Researcher: The target is oleate-induced peroxisomal protein POX18 from Candida maltosa: SVEVDGFNASPLFKELHEGLADKSKAEEAVKAVNAVIVITLKNKEGKEQSWVLDLKKAGTLAKVDGAAPKGDVQLILKDVDFVKLANNKVNGQKLFMNGKLKVKGNMMKATAIESVFKKLDPRPKL

The starting antibody Fv, with heavy (HC) and light (LC) chains each numbered sequentially, is: VH: EVQLVQSGAEVKKPGESLKISCKGSGYDFDGSQYGWVRQMPGKGLEWMGIIIPYWDATRYSPSFQGQVTISADKSITTAYLQWSSLKASDTAMYYCARFDYENGNTIAYWGQGTLVTVSS VL: DIVMTQTPLSSPVTLGQPASISCRSSQSLDDSIGGTELSWLQQRPGQPPRLLIYKVSNRYSGVPDRFSGSGAGTDFTLKISRVEAEDVGVYYCMQDNYNPYTFGGGTKVEIK

In silico complex, binder last:
Amino acid sequence: SVEVDGFNASPLFKELHEGLADKSKAEEAVKAVNAVIVITLKNKEGKEQSWVLDLKKAGTLAKVDGAAPKGDVQLILKDVDFVKLANNKVNGQKLFMNGKLKVKGNMMKATAIESVFKKLDPRPKL
Amino acid sequence: EVQLVQSGAEVKKPGESLKISCKGSGYDFDGSQYGWVRQMPGKGLEWMGIIIPYWDATRYSPSFQGQVTISADKSITTAYLQWSSLKASDTAMYYCARFDYENGNTIAYWGQGTLVTVSS
Amino acid sequence: DIVMTQTPLSSPVTLGQPASISCRSSQSLDDSIGGTELSWLQQRPGQPPRLLIYKVSNRYSGVPDRFSGSGAGTDFTLKISRVEAEDVGVYYCMQDNYNPYTFGGGTKVEIK
């Protein structure tokens, strides 16, 4: 499972994981993004958790047990800010400028996550 | 090989403007993070701010917010530090630095420094 | 802002003897998302800073193995097992866990 108790991002990761089970959607996402994206979140209680979105080869989303891999880019931020990013309420540039996002790796790949969520999350936006 | 080459020393008067440069060599300038560090004469290092050229996004240390402008020109792989009106207290050595993502995403590449002297 | 306090301010050392430099942060660096980002830099006279150690204990490429870093929480240490003449200079700790990034005040290592 990609869901983790105490993370507001869990329903989003569930939808992404289920969306990527569709091979056609997974292949489209890999072609569009061509990157391994590591997402490291800290929740309200201070718990850290990472996920690996492999959109370079496998077309999968997995929860990380142990040390997070390097990836092409790693996004490090609070759980609540990630949900805002995923729901298009804020962008990565603004989060970075406000000190709410740490980005490691290829910065040109840092915006790819918003495109992925738009394509793979069927939930209506508010 | 990553190299950071800074513009030459400057002697200025208070109130004058100044823009100093840091030219990065190697590919992927846009995707990298670049910082500026001040070292006042006989003093330690102070972080001034950072830019990600791909996003044209800057983040300043609070004491430098509004005091300097950090910018970049991706077409010539160059980062800049700029003052609109210099003060004598701006006399210092200024270093640009680049993060090395492959080896821990930490500040590993440093320019040679640009000495700025501001005096009447 | 996280204050990084270094001791000693000056460390005169006999050639070939060890040196130990301490850095204390005003809050724990272990609580940061993504790990502990504590680095050690060397600035030789008249030169720009040079990265020695990153993420507390990892030697950067080309750094001699006489340099080692350790620590956790708020307390970090750089050790030079056998000081050589080329090790003269000022050593800084730096954190980039929290914005703004901050440096320690520096420790001057010199041969007595």

Modeller: Every structure and binding outcome here is predicted from computed complexes, not measured.

Researcher: What comes of HC Q to Y at position 33 with LC D to Q at position 31?

Modeller: Predicted affinity falls sharply. In the baseline, HC Q33 in CDR-H1 hydrogen-bonds to the target's V103 backbone and rests against M107, while LC D31 in CDR-L1 has a backbone hydrogen bond with target K42. The mutant cannot be placed reliably, and neither edit can be singled out.

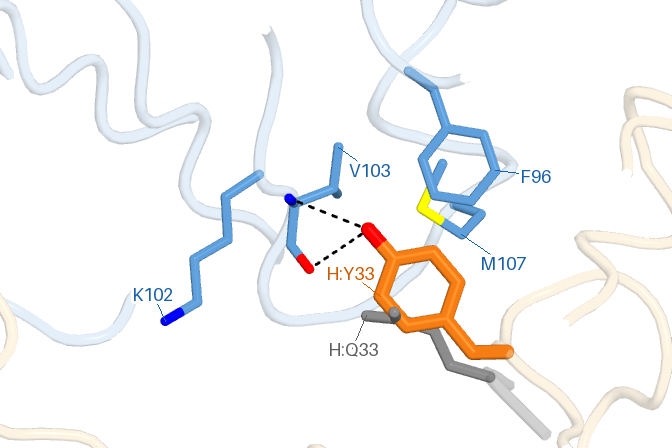
HC Q to Y at position 33 (old side chain gray, new orange) near target V103 and M107 (blue). Only one of the repeated predictions is pictured each time, with dashes for its possible hydrogen bonds; some don't hold up in repeat predictions, and the text doesn't count them.

Researcher: And HC Y to I at position 54, W to Y at position 55 and Y to W at position 101?

Modeller: This mutant scores far below the baseline, with no dependable binding mode. The original CDR-H2 sets Y54 against target M108 and W55 among target F96, L101, V103 and their neighbours; Y101 in CDR-H3 meets target G105. Shrinking two CDR-H2 residues may loosen that hydrophobic fit.

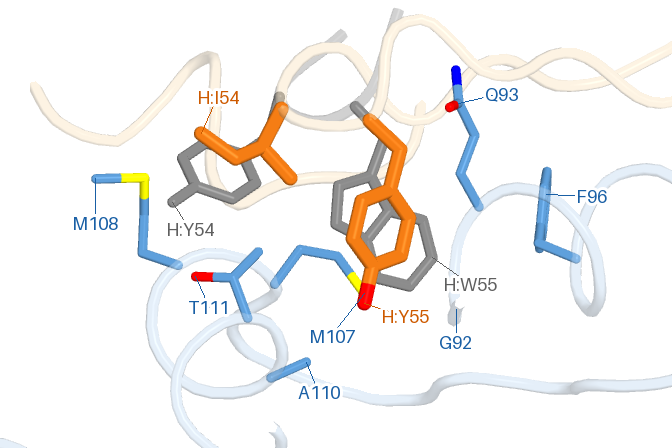
HC Y to I at position 54 and W to Y at position 55 near target F96 and M108.

Researcher: What about HC Y to D at position 101 with LC I to D at position 33?

Modeller: The modelled interface deteriorates badly, leaving the docking uncertain. HC Y101 originally contacts target G105, and LC I33 contacts target K42, E48 and I76. Aspartate offers less nonpolar surface and might repel E48.

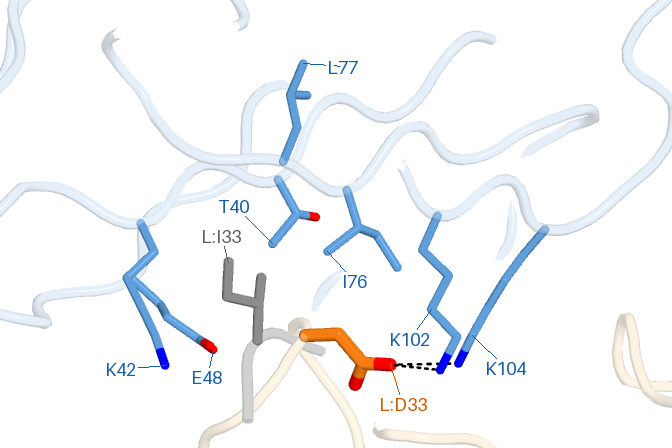
LC I to D at position 33 near target K42, E48 and I76.

Researcher: HC Q to V at position 33 with LC I to W at position 33?

Modeller: Predicted affinity drops steeply, and no trustworthy pose emerges. Valine cannot supply glutamine's hydrogen bond to target V103, and tryptophan may crowd isoleucine's site.

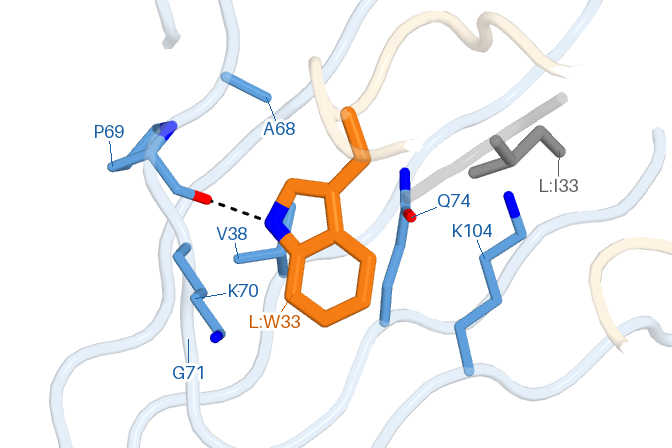
LC I to W at position 33 near target K70 and Q74, with the old binder overlaid on the new pose.

Researcher: How about HC Y to M at position 54 and N to Q at position 105?

Modeller: Predicted affinity rises, and this becomes the baseline. HC M54 still meets target M108, and Q105 in CDR-H3 still meets target K104, while HC E102 loses its salt bridge to target K70. These contacts do not explain the gain.

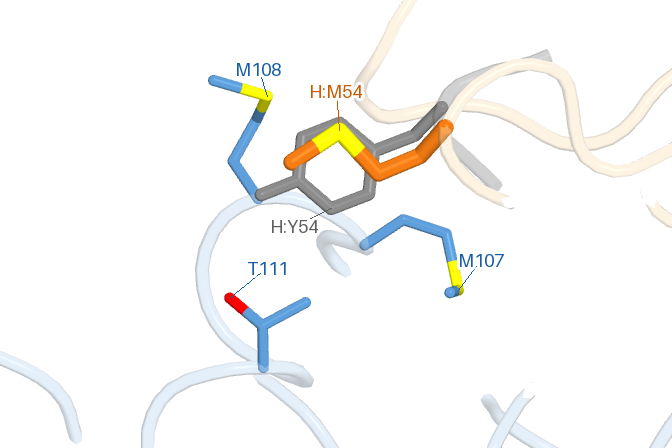
HC Y to M at position 54 near target M107, M108 and T111.

Researcher: HC G to A at position 31, in CDR-H1?

Modeller: The modelled interface improves, so the edit is kept. Alanine preserves the backbone-to-backbone hydrogen bond with target M107 and adds packing against M108. A methyl group beside that nonpolar methionine probably accounts for the benefit.

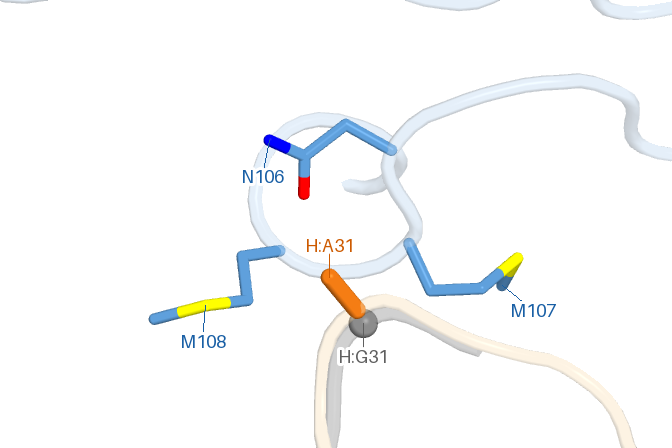
HC G to A at position 31 near target M107 and M108.

Researcher: What does HC Y to T at position 101 do?

Modeller: It scores about level with the baseline, which stays. Threonine contacts target G105 as tyrosine does, suggesting the ring is dispensable. Elsewhere, HC N103 gains a hydrogen bond to target K70, but HC D30 and A31 leave target M108.

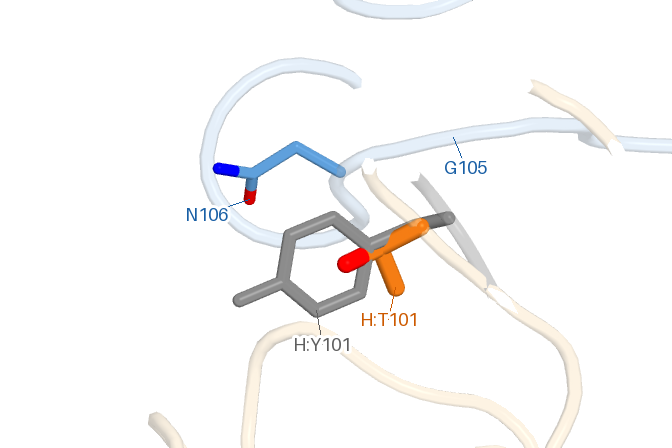
HC Y to T at position 101 near target G105 and N106.

Researcher: And HC N to D at position 103, in CDR-H3?

Modeller: Predicted affinity is essentially unchanged, so asparagine remains. Aspartate turns a glancing contact with target K70 into a salt bridge, whose benefit may be offset by the cost of stripping water from both charges.

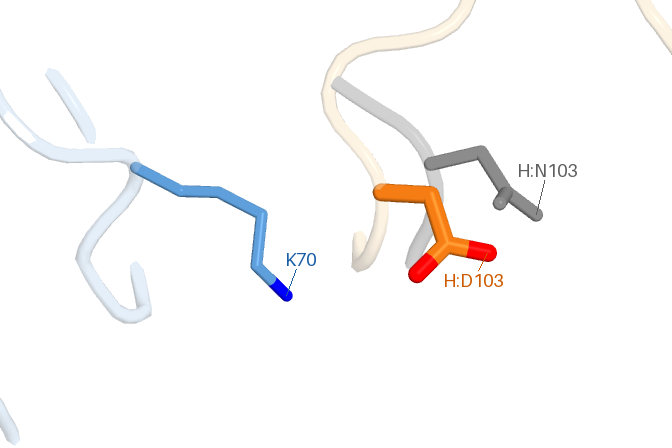
HC N to D at position 103 near target K70.

Researcher: HC Q to L at position 33?

Modeller: Predicted affinity falls heavily, with no credible placement. Leucine is similar in size but cannot hydrogen-bond to the target's V103 backbone. This lone edit suggests that glutamine's amide matters, consistent with the tyrosine and valine mutants.

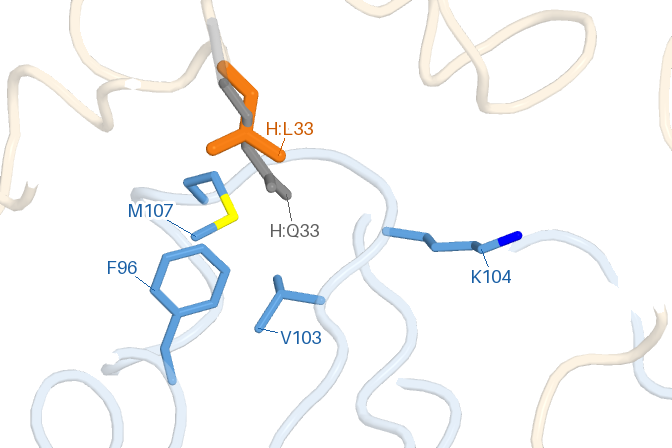
HC Q to L at position 33 near target V103 and M107.

Researcher: What about HC M to Y at position 54 with LC D to Q at position 96, in CDR-L3?

Modeller: The pair scores far below the baseline. HC Y54 lies against target M107 and M108, where methionine now only grazes M107, and LC Q96 keeps the backbone hydrogen bond with target K102. However, HC I50 loses target F96, and CDR-L1 loses target K42. Removing a negative charge near K102 may contribute, though neither edit is isolated.

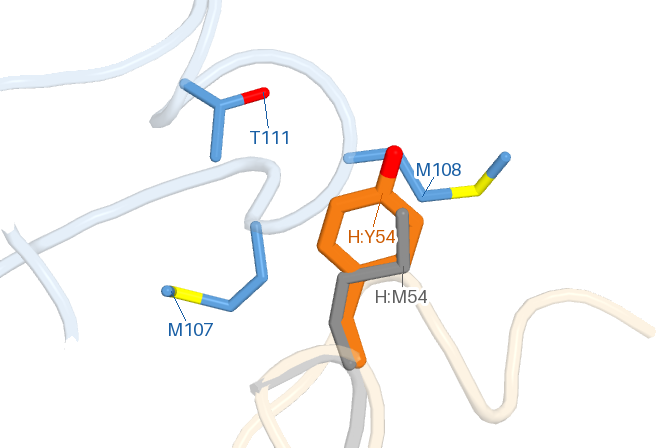
HC M to Y at position 54 near target M107 and M108.

Researcher: HC W to Y at position 55, alone?

Modeller: The modelled interface deteriorates. Tyrosine keeps the backbone hydrogen bond with target Q93 and reaches A110, but gives up packing against Q93, F96, V103 and M107. Its single ring seems too small for this largely hydrophobic site.

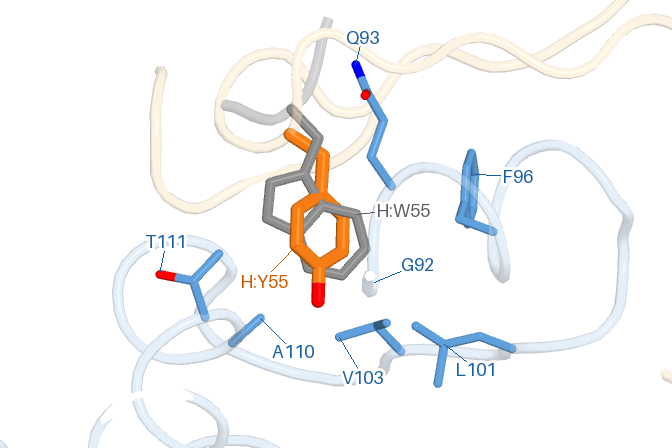
HC W to Y at position 55 near target Q93, F96 and V103.

Researcher: What happens with HC I to Y at position 52, plus LC D to Y at position 31 and G to N at position 34?

Modeller: Predicted affinity plunges, and the binding mode becomes uncertain. In the baseline, HC I52 in CDR-H2 sits against target F96 and M107, while LC D31 and G34 in CDR-L1 have backbone hydrogen bonds with target K42 and E48, respectively. The larger replacements may disturb that fit, but none can be blamed individually.

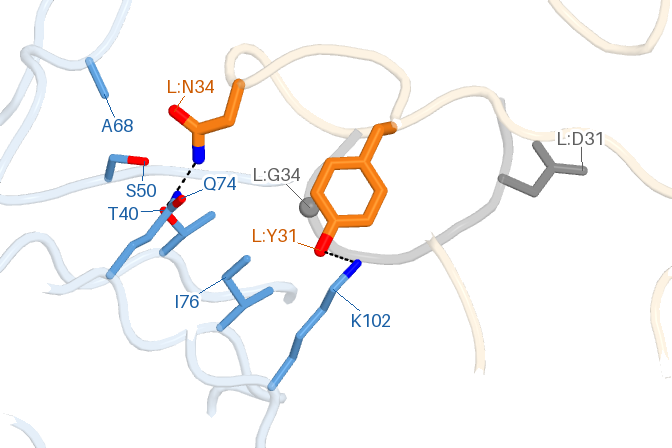
LC D to Y at position 31 and G to N at position 34 near target T40, I76 and K102, with the old binder overlaid on the new pose.

Researcher: Suppose HC T to A at position 58 joins LC I to R at position 33 and G to D at position 34?

Modeller: Predicted affinity rises slightly, and all three carry forward. LC R33 gives up isoleucine's packing around target K42 and I76 but forms a salt bridge with E48. LC D34 trades glycine's backbone hydrogen bond with target E48 for one with K104, touches I76 and pairs with K102. Complementary charges plausibly help; HC position 58, in CDR-H2, only brushes target F96 and M97 either way.

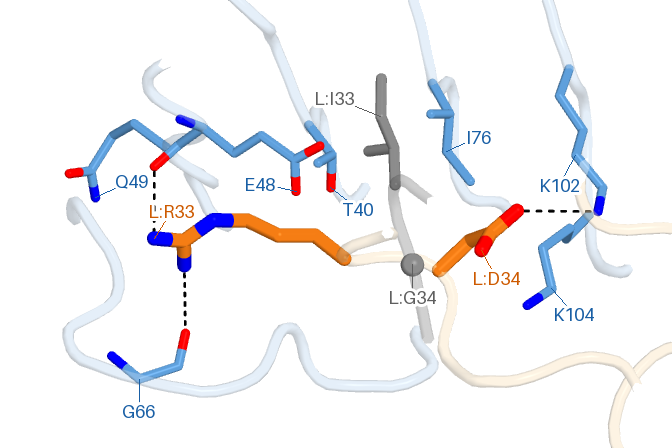
LC I to R at position 33 and G to D at position 34 near target E48, K102 and K104, with the old binder overlaid on the new pose.

Researcher: LC D to R at position 31?

Modeller: The mutant scores slightly above the baseline and replaces it. Aspartate hardly reaches target E48, whereas arginine takes over the salt bridge to it from LC R33, and LC S32 adds a backbone hydrogen bond there. Nearness to the positive target K42 and loss of LC D34's salt bridge may limit the gain.

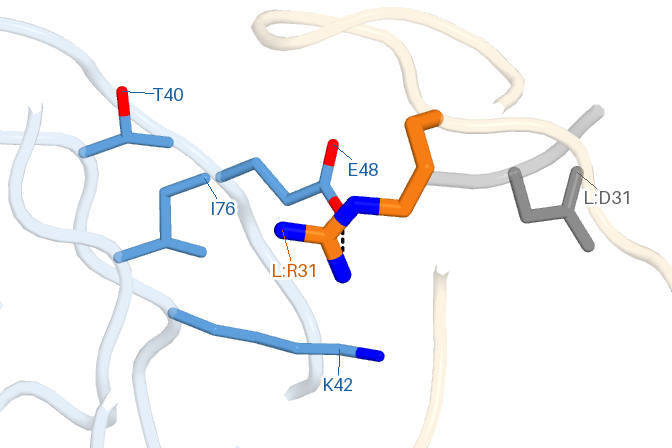
LC D to R at position 31 near target K42 and E48.

Researcher: What of HC Y to S at position 101 and E to Y at position 102, plus LC D to T at position 34?

Modeller: Predicted affinity holds about steady, and the baseline stands. HC S101 adds a hydrogen bond to the target's G105 backbone, and HC Y102 gains a backbone hydrogen bond with target K70. LC T34 removes a like charge near target E48 but loses the bond with K104, so the changes may cancel.

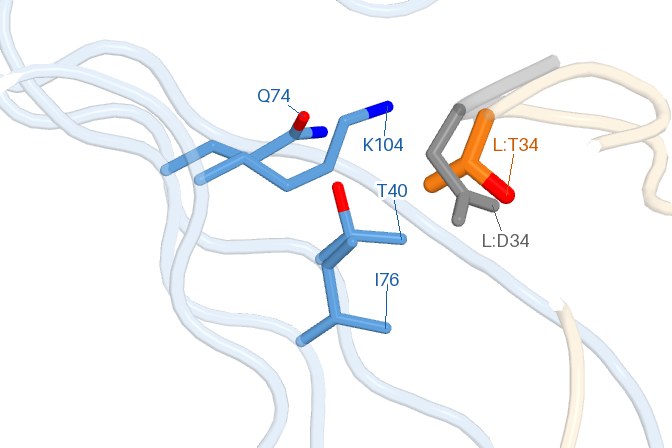
LC D to T at position 34 near target T40, I76 and K104.

Researcher: And HC Y to W at position 101 and Q to E at position 105, with LC D to W at position 34?

Modeller: Predicted affinity falls slightly. HC W101 spreads from target G105 to K70, D72 and Q74, HC E105 forms a salt bridge with target K70, and LC W34 covers target I76, K102 and K104. Meanwhile HC A31 loses target M108, and LC S32 loses its backbone bond with target E48. Burying polar residues under large rings may cost more than it returns.

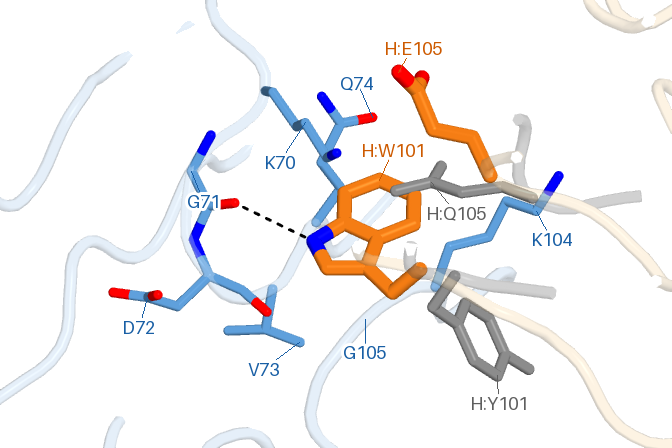
HC Y to W at position 101 and Q to E at position 105 near target K70, D72 and K104.

Researcher: HC Q to F at position 33 with A to F at position 57?

Modeller: The modelled interface deteriorates severely, and the pose is unreliable. Phenylalanine cannot make glutamine's hydrogen bond to target V103, and may not fit where HC A57, in CDR-H2, meets target F96 and M97.

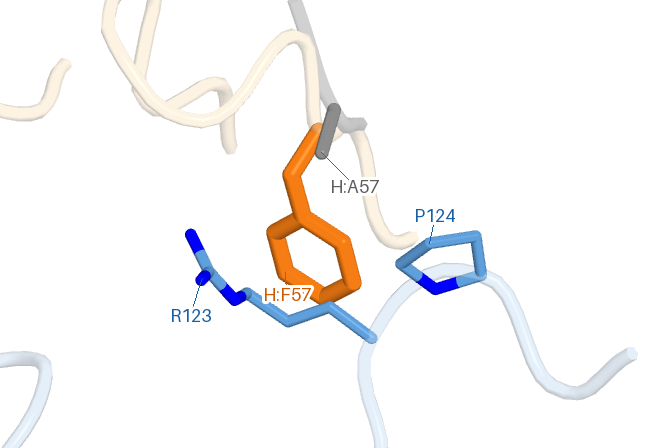
HC A to F at position 57 near target R123 and P124, with the old binder overlaid on the new pose.

Researcher: Which design is best overall?

Modeller: The one carrying HC A31, M54, A58 and Q105 with LC R31, R33 and D34, whose predicted affinity is far above the start: VH: EVQLVQSGAEVKKPGESLKISCKGSGYDFDASQYGWVRQMPGKGLEWMGIIIPMWDAARYSPSFQGQVTISADKSITTAYLQWSSLKASDTAMYYCARFDYENGQTIAYWGQGTLVTVSS VL: DIVMTQTPLSSPVTLGQPASISCRSSQSLDRSRDGTELSWLQQRPGQPPRLLIYKVSNRYSGVPDRFSGSGAGTDFTLKISRVEAEDVGVYYCMQDNYNPYTFGGGTKVEIK

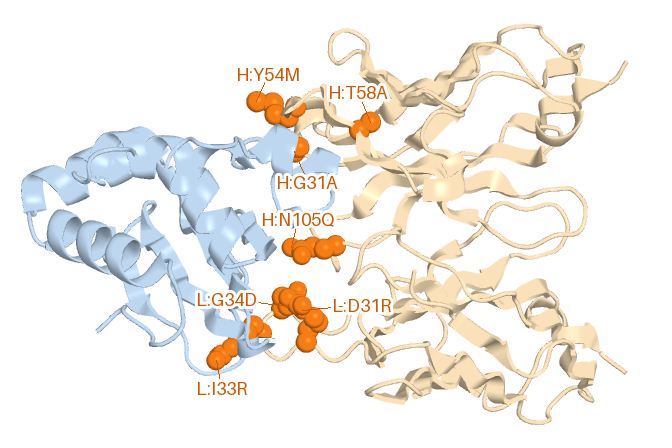
The final complex, with target pale blue, binder pale orange and changed side chains as orange spheres.

Researcher: What does this target want from a binder?

Modeller: The predictions favor glutamine at HC 33 to bond with the target's V103 backbone, and tryptophan at HC 55, supported by HC I50, I52 and A57 around target F96. Alanine at HC 31 suits target M108. More modestly, they favor CDR-L1 arginines near target E48, and the best design retains acidic LC E37 and D96 facing target K104 and K102. They disfavor nonpolar or aromatic replacements for HC Q33 and a smaller ring at HC 55, while extra CDR-H3 aromatic bulk or salt bridges to target K70 bring no evident gain.